# Nanobody design against ribosomal protein uL24

Target, large ribosomal subunit protein uL24 from Bacteria candidate phyla: MFTVIKNTNLKKGDNVAVLAGKDKGKTGKVISVDRKTMRVTVEAINMHTRFEKKHTGKPGQKISFPAPMSASKLILVCPNCAKGTRIGHQILENGKKQRICKKCKKAI

Starting nanobody, numbered sequentially along the chain: QVQLVESGGGLVQAGGSLRLSCAASGFPIKYNIMYWYRQAPGKEREWVAAISSTGSNPEYADSVKGRFTISRDNAKNTVYLQMNSLKPEDTAVYYCYVYRGRPYWGQGTQVTVSA

Modelled complex:
Amino acid sequence: MFTVIKNTNLKKGDNVAVLAGKDKGKTGKVISVDRKTMRVTVEAINMHTRFEKKHTGKPGQKISFPAPMSASKLILVCPNCAKGTRIGHQILENGKKQRICKKCKKAI
Amino acid sequence: QVQLVESGGGLVQAGGSLRLSCAASGFPIKYNIMYWYRQAPGKEREWVAAISSTGSNPEYADSVKGRFTISRDNAKNTVYLQMNSLKPEDTAVYYCYVYRGRPYWGQGTQVTVSA
């Protein structure tokens, strides 16, 4: 039996910090989350380069872009207490789930 | 060692302007989101503004939108907060902040806005 480690519930717009690898210590805003692969694209993080082909009248050029990365390498930076945190949940009176910071217990 | 030093605070009349600076040392700011927070007397510290590593995505608390502008100069390793149309409720100690493996706070600079 393999245990699937689920990522925290990162969302587009979250500010995250990189925990490991070549980008360790950098921070950026989440651009997109692919929940099927548990990969996250973060602004200015995990930058890759591809070459755009030459068109008539224009030379070819390099294009830099942030590539998806494993969510396991990321931690939320809480907008309230400003600390790196894991994400918890609480159920509101209307039955909806709300994300909370596990460190300061405030809504995210 | 990471250090953040704020400057530019002072006393100003309502409607006035101030520009805060945050000089960073010990790391290049170009890789990090940079933040301003403030703490008014008797209140919890609150977020004011954030700016992406590239400078292209500034964000603001609702209470300061349209009046405050965050900017950065990565070559000078410095972050700025231009504060216009200041109100007495903007009176607080303003802190520069970065998360880089752990929280780092500046010492703060006092802003006082008189009626």

All structures and binding effects described here are computational predictions, not laboratory measurements.

## Trial 1: Y97F+Y99W

Y97F+Y99W is predicted to bind far worse than the template, the best design so far, which here is the starting nanobody. In CDR3, F97 still rests against target A82 but lacks the hydroxyl that bonded to its backbone. Y99 covers target A17, V77, K83 and G84; the larger tryptophan reaches T27 but leaves K83 and G84. Either loss could matter, and both mutations are discarded.

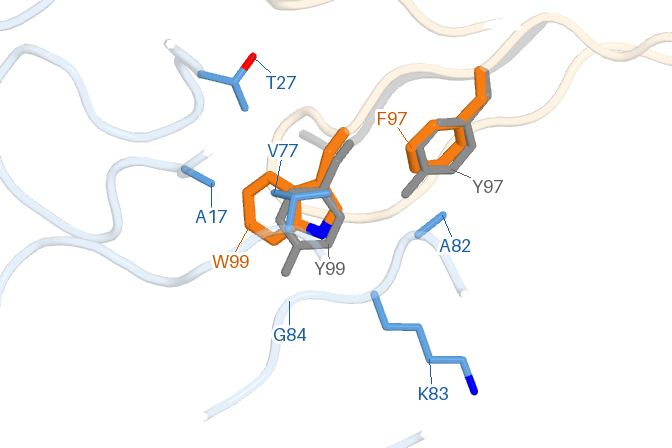
Y97F+Y99W near target A17, V77, A82, K83 and G84, with old side chains gray, new ones orange and target residues blue. In every panel, a dashed line is a polar contact in that particular model; a bond that most other predictions lack is treated as absent in the text.

## Trial 2: P103G

Judged against the template, the P103G variant's predicted hold on the target is firmer. The CDR3 proline only grazes target K83, and glycine makes no lasting contact. Contacts do not explain the gain, though a freer backbone might help the loop settle. P103G enters the template.

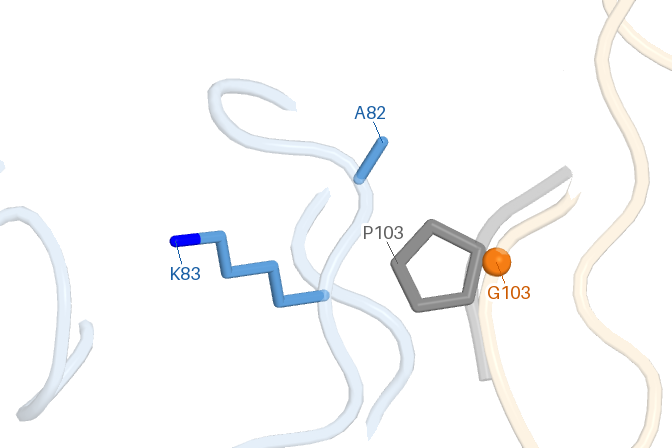
P103G beside target A82 and K83.

## Trial 3: S52G+Y99R

Under S52G+Y99R, the modelled interface becomes much weaker. CDR2 position 52 brushes target E43 with either residue. R99 retains target V77 and G84 but loses A17 and K83. A flexible, charged chain probably covers this largely nonpolar patch less well than a ring, although the glycine may also contribute. Neither mutation is kept.

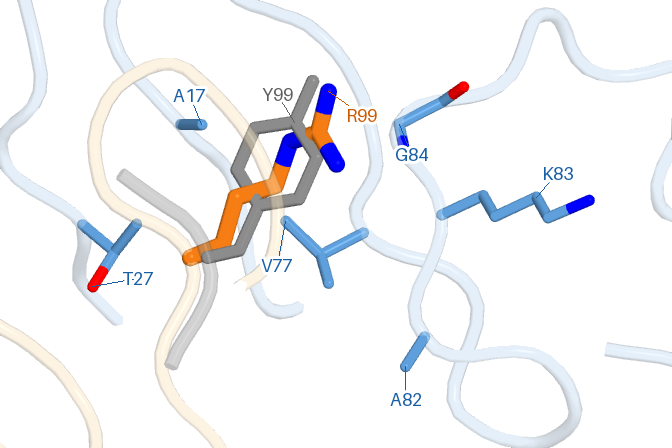
Y99R among target A17, V77, K83 and G84.

## Trial 4: I33A+Y99N+R100S

The expected consequence of I33A+Y99N+R100S is greatly weakened binding. The variant cannot be placed reliably on the target, so its contacts are unknown. In the template, I33 of CDR1 lies against target N15, T27 and G28, Y99 covers the patch around V77, and R100 meets G25. Shortening all three plausibly removes too much contact surface. The template stands.

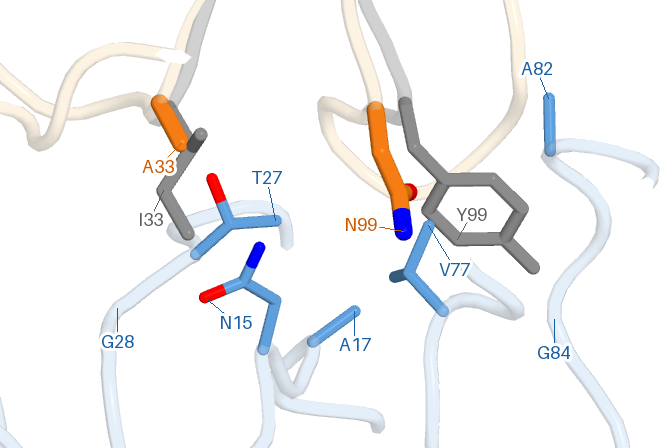
I33A and Y99N near target N15, T27, G28 and V77, with the variant laid onto the earlier design's pose.

## Trial 5: N57S

N57S brings essentially no change in predicted binding. Serine keeps this CDR2 position against target K29 but gives up the asparagine's hydrogen bond to target E43. That bond appears dispensable, perhaps because water can replace it. The template retains N57.

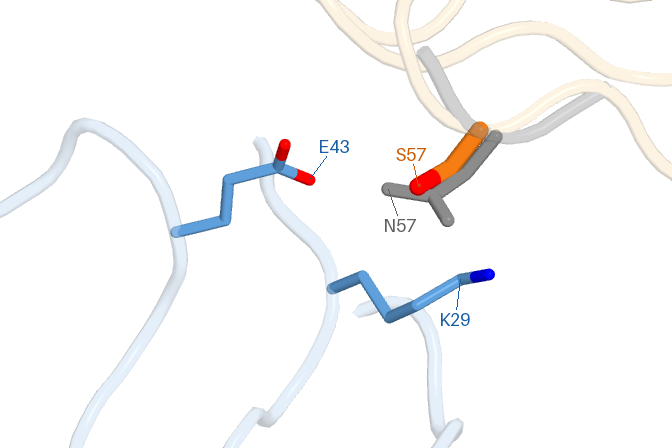
N57S beside target K29 and E43.

## Trial 6: M34I+T54S+R100V

For M34I+T54S+R100V, predicted affinity declines steeply from the template. CDR1 position 34 makes no steady contact in either form, and S54 preserves the threonine's hydrogen bond to target E43. V100 only skims target G25, where arginine lay closely. Elsewhere, binder S56 loses its bond to target E43 and binder N57 leaves target K29. Because position 34 normally points into the nanobody core, a shift in the loops is possible, but no single cause is isolated. All three are dropped.

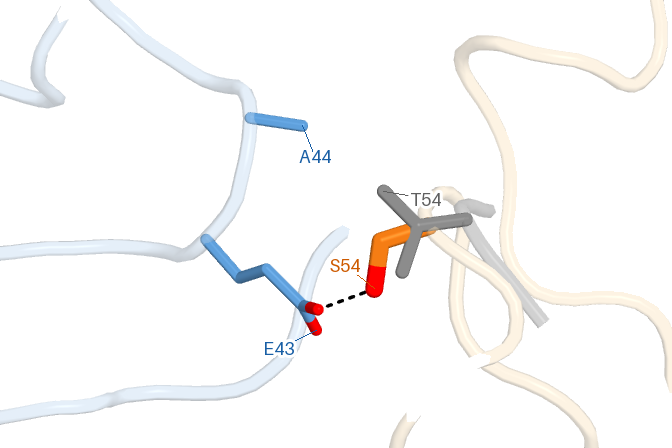
T54S beside target E43 and A44.

## Trial 7: N32F+I33V

Judged against the template, N32F+I33V is predicted to grip the target more firmly. In CDR1, F32 trades a hydrogen bond to the backbone of target G25 for contact with target K26, whose long hydrocarbon stem can support an aromatic ring. V33 preserves the isoleucine's contacts with target N15, T27 and G28, including the backbone hydrogen bond to T27.

Binder Y37 also gains contact with target P79, and binder S52 bonds to target E43 as S56 lets go. The new ring contact is a plausible source of the gain, but the mutations are tested only together. Both join the template.

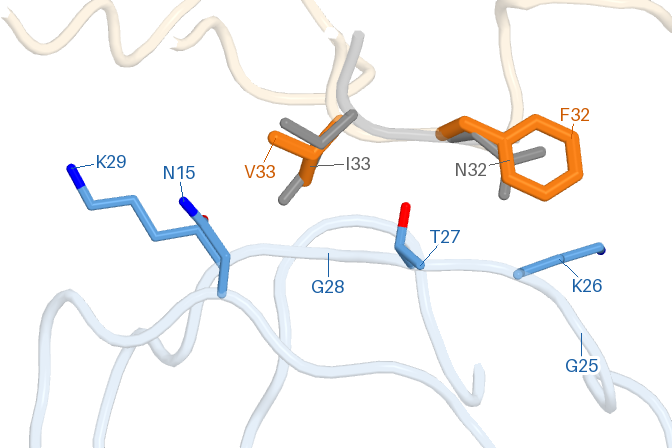
N32F+I33V along target N15, G25, K26, T27 and G28.

## Trial 8: F32Y+S52L+N57S

Under F32Y+S52L+N57S, the computed interface weakens sharply. Y32 keeps target K26 and adds G25. L52 presses against target K29 and E43 but cannot make the serine's hydrogen bond to E43, while S57 loses its own bond to E43 and drifts from K29. Binder V33 and Y37 lose target N15 and P79, respectively.

Since N57S was tolerated alone, suspicion falls on a bulky, nonpolar leucine between charged residues, possibly aggravated by removing neighboring hydrogen bonds together. The template is unchanged.

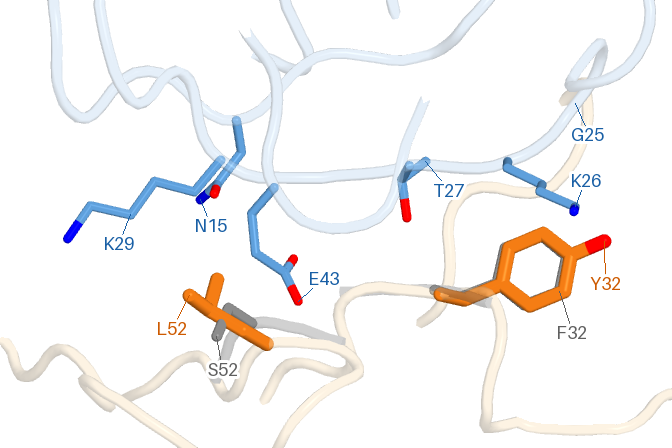
F32Y and S52L near target G25, K26, K29 and E43.

## Trial 9: S53T+Y97M+Y99F

The predicted consequence of S53T+Y97M+Y99F is strengthened binding. T53, like the serine, only brushes target T27, E43 and A44. M97 stays against target A82 without the backbone hydrogen bond, while binder Y37 loses A82. F99 keeps target A17, V77, K83 and G84 and adds T27.

Position 97 evidently can do without its hydroxyl, which suggests that tryptophan was the larger problem in trial 1. The gain cannot be assigned to one mutation, and all three are carried forward.

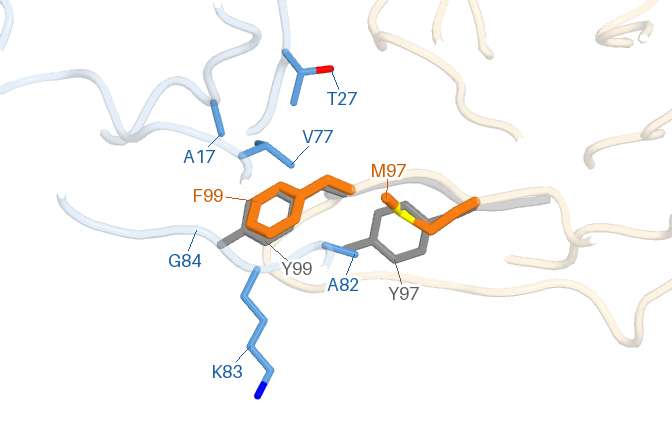
Y97M and Y99F against target A17, T27, V77, A82, K83 and G84.

## Trial 10: G103P

G103P leaves predicted binding about the same. The restored proline settles against target A82, which glycine hardly reaches. The advantage of glycine in trial 2 therefore seems to depend on the surrounding sequence. G103 remains in the template.

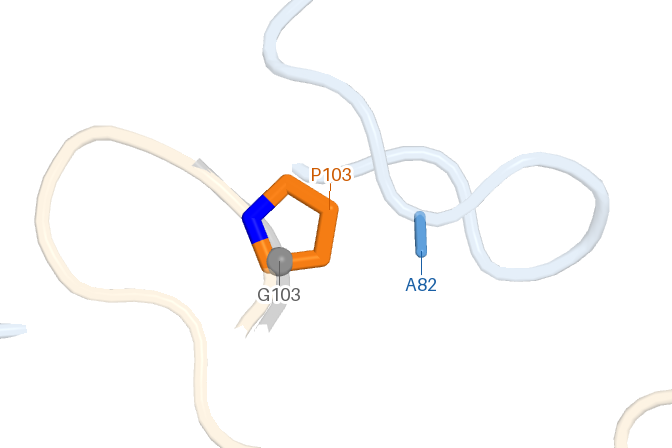
G103P beside target A82.

## Trial 11: G101L

With G101L, predicted affinity does not depart appreciably from the template. The CDR3 glycine has no steady contact, and leucine merely grazes target G25. The added side chain probably buries too little surface to help, and it is not adopted.

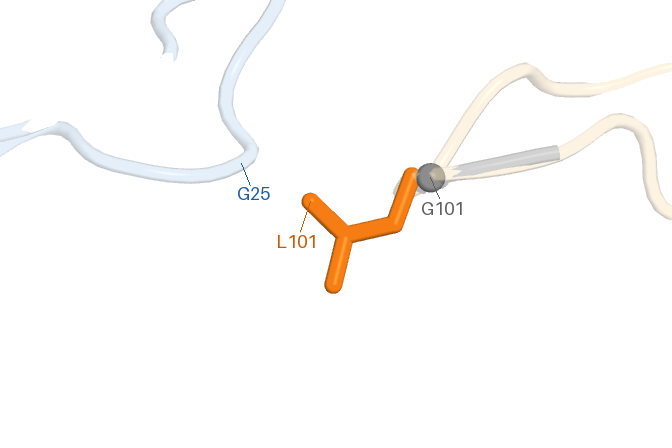
G101L near target G25.

## Trial 12: V33L+Y35V

Judged against the template, the modelled hold of V33L+Y35V is looser. L33 keeps target N15 and the backbone bond to T27, but exchanges its packing against T27 and G28 for K29. Valine and isoleucine branch close to the backbone and may fit this shallow strand surface better. V35 also loses the tyrosine's light contact with target N15 and V77, so responsibility is unresolved. Both are discarded.

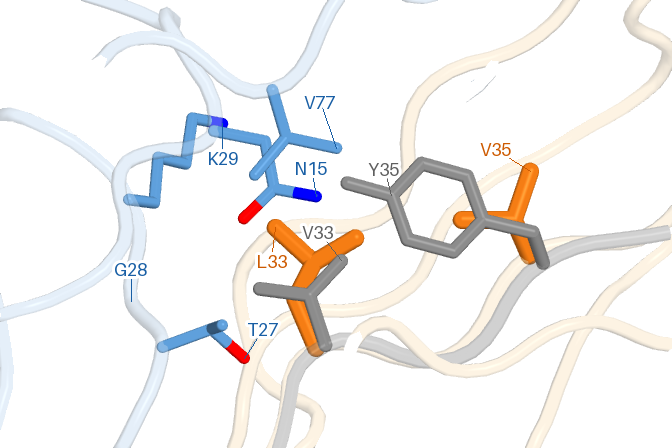
V33L+Y35V near target N15, T27, G28, K29 and V77.

## Trial 13: S56Y

Under S56Y, the interface is predicted to be neither stronger nor weaker. This CDR2 serine now has only marginal contact with target E43, and tyrosine finds no steady partner. The ring presumably sits in solvent. The template keeps S56.

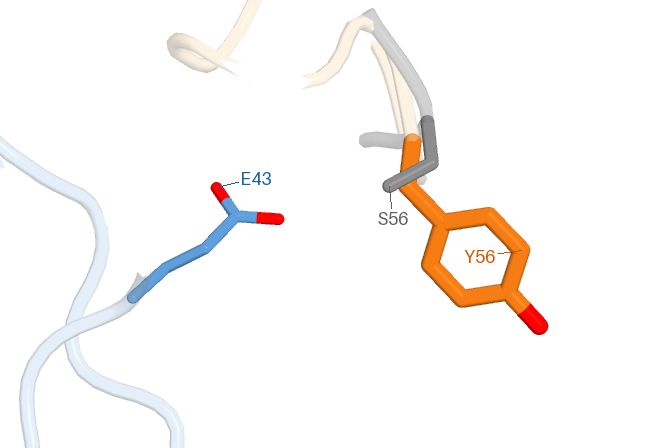
S56Y near target E43.

## Trial 14: F32Y

The expected consequence of F32Y is preserved binding. Either ring lies against target K26, and the hydroxyl adds no hydrogen bond to the target. This further points to the CDR2 mutations as the trouble in trial 8. F32 stays.

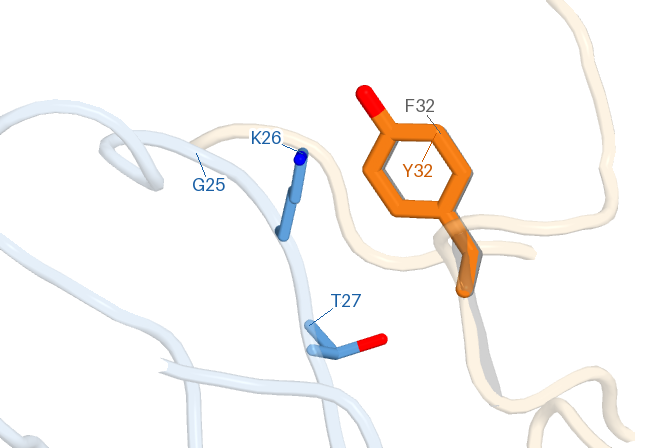
F32Y beside target G25, K26 and T27.

## Trial 15: N57D+F99Y

N57D+F99Y makes no appreciable change in computed binding. D57 remains against target K29 but loses the hydrogen bond to E43. Y99 keeps the phenylalanine's contacts and bonds to the backbone of target G84. Binder T53 gains hydrogen bonds to target T27 and E43 and contact with A44. The new bonds may only repay the cost of taking polar groups out of water. Neither mutation is adopted.

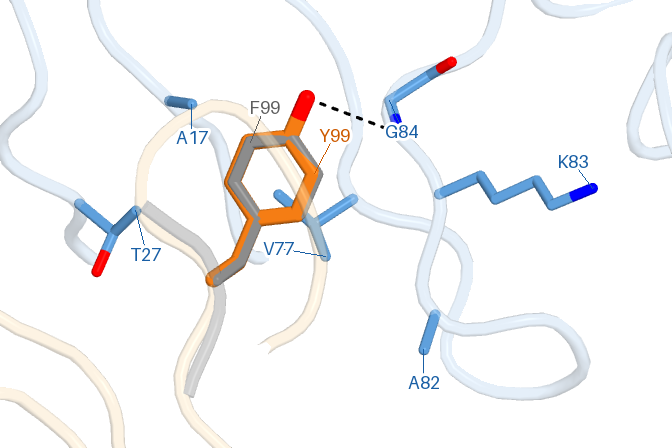
F99Y among target A17, T27, V77, K83 and G84.

## Trial 16: V33T+Y35L

For V33T+Y35L, predicted affinity falls far below the template's. T33 hydrogen-bonds to target N15 and keeps the backbone bond to T27, but no longer lies closely against T27 and G28. L35 skims target N15 and loses V77. Threonine resembles valine in shape, so nonpolar character may matter at position 33, although the missing ring at 35 could share the blame. The template stands.

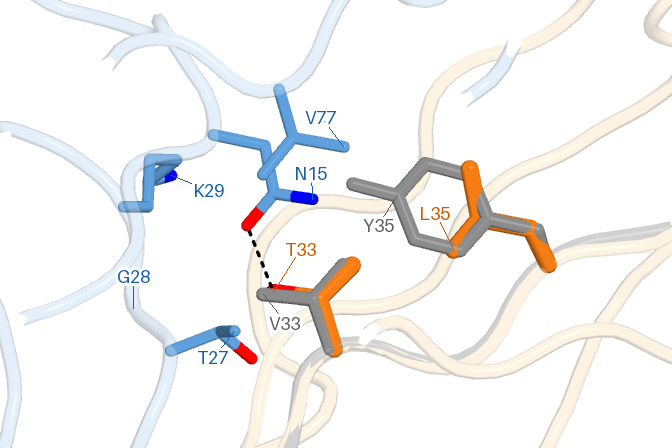
V33T+Y35L near target N15, T27, G28 and V77.

## Trial 17: Y35Q

Judged against the template, the Y35Q variant's predicted hold is looser. Glutamine still brushes target N15 but not V77. So small a contact change hardly explains the decline; the tyrosine may also brace neighboring binder side chains. Its removal could thus account for some of the losses in trials 12 and 16. Y35 is retained.

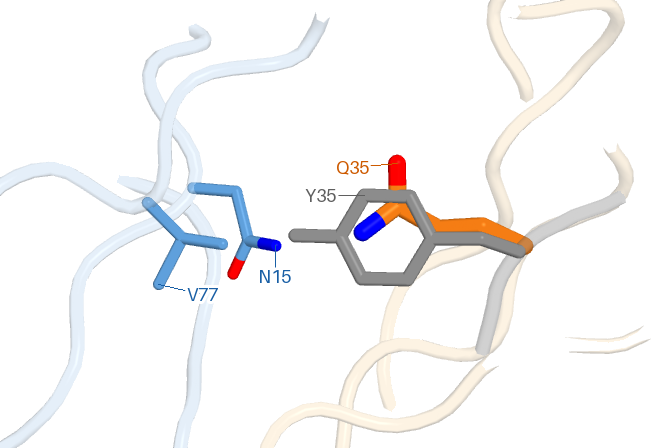
Y35Q beside target N15 and V77.

## Trial 18: N57D

Under N57D, the modelled interface keeps about the same strength. Aspartate stays against target K29 without forming a salt bridge and loses the bond to E43, while binder T53 gains bonds to target T27 and E43. These changes may cancel. With N57D neutral alone, F99Y in trial 15 was probably neutral too. N57 stays.

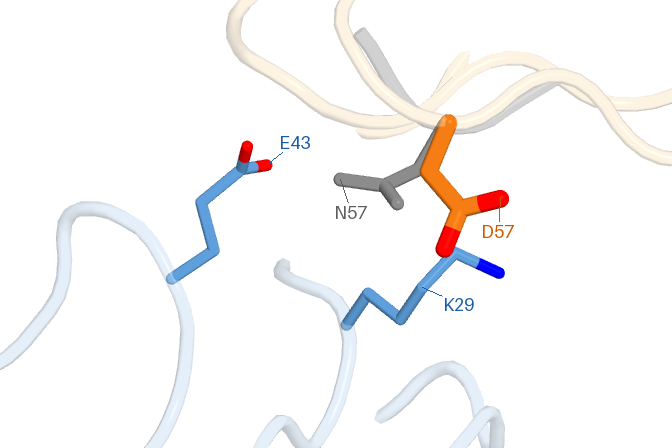
N57D beside target K29 and E43.

## Trial 19: S52N

The predicted consequence of S52N is preserved binding. Asparagine keeps the contact with target K29 and the hydrogen bond to E43. It also nestles against E43, displacing binder T54's packing there. Asparagine is near leucine in size, so its tolerance suggests that polarity matters more than bulk here. The template keeps S52.

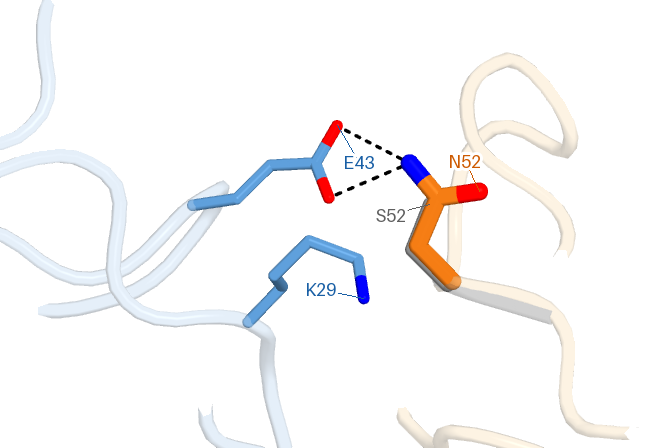
S52N beside target K29 and E43.

## The final design and what the target wants

The best design is the template from trial 9, carrying N32F+I33V+S53T+Y97M+Y99F+P103G. It has a confidently modelled interface and is predicted to bind far better than the starting nanobody.

Final sequence: QVQLVESGGGLVQAGGSLRLSCAASGFPIKYFVMYWYRQAPGKEREWVAAISTTGSNPEYADSVKGRFTISRDNAKNTVYLQMNSLKPEDTAVYYCMVFRGRGYWGQGTQVTVSA

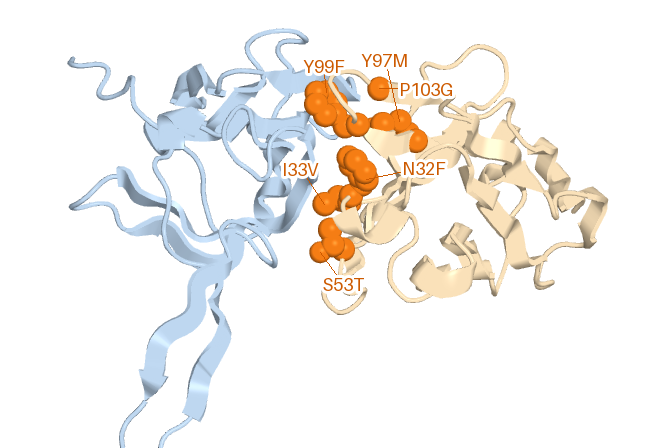
The final complex, with the target pale blue, the binder pale orange and side chains that differ from the start as orange spheres.

The predictions favor phenylalanine or tyrosine at binder position 99, covering target A17, T27, V77, K83 and G84, and either ring at 32, against target K26. They favor valine or isoleucine at 33, over target N15, T27 and G28, and tyrosine at 35 despite its light contact. Methionine at 97 serves against target A82 without a hydrogen bond. Around target K29 and E43, the preference is for small polar residues, with serine or asparagine at 52.

The modelled interface also rests on binder residues that were never varied: Y31 against target K26 and T27, Y37 and W47 against P79, and W105 against A82, with salt bridges from binder E44 to target K106 and binder E59 to target K29.

The predictions argue against replacing Y35. On evidence from combined mutations only, they also disfavor tryptophan, arginine or asparagine at 99, alanine, leucine or threonine at 33, leucine or glycine at 52, and shortening R100. Extra bulk at 56 or 101 and the exchanges tried at 57 bring no predicted gain.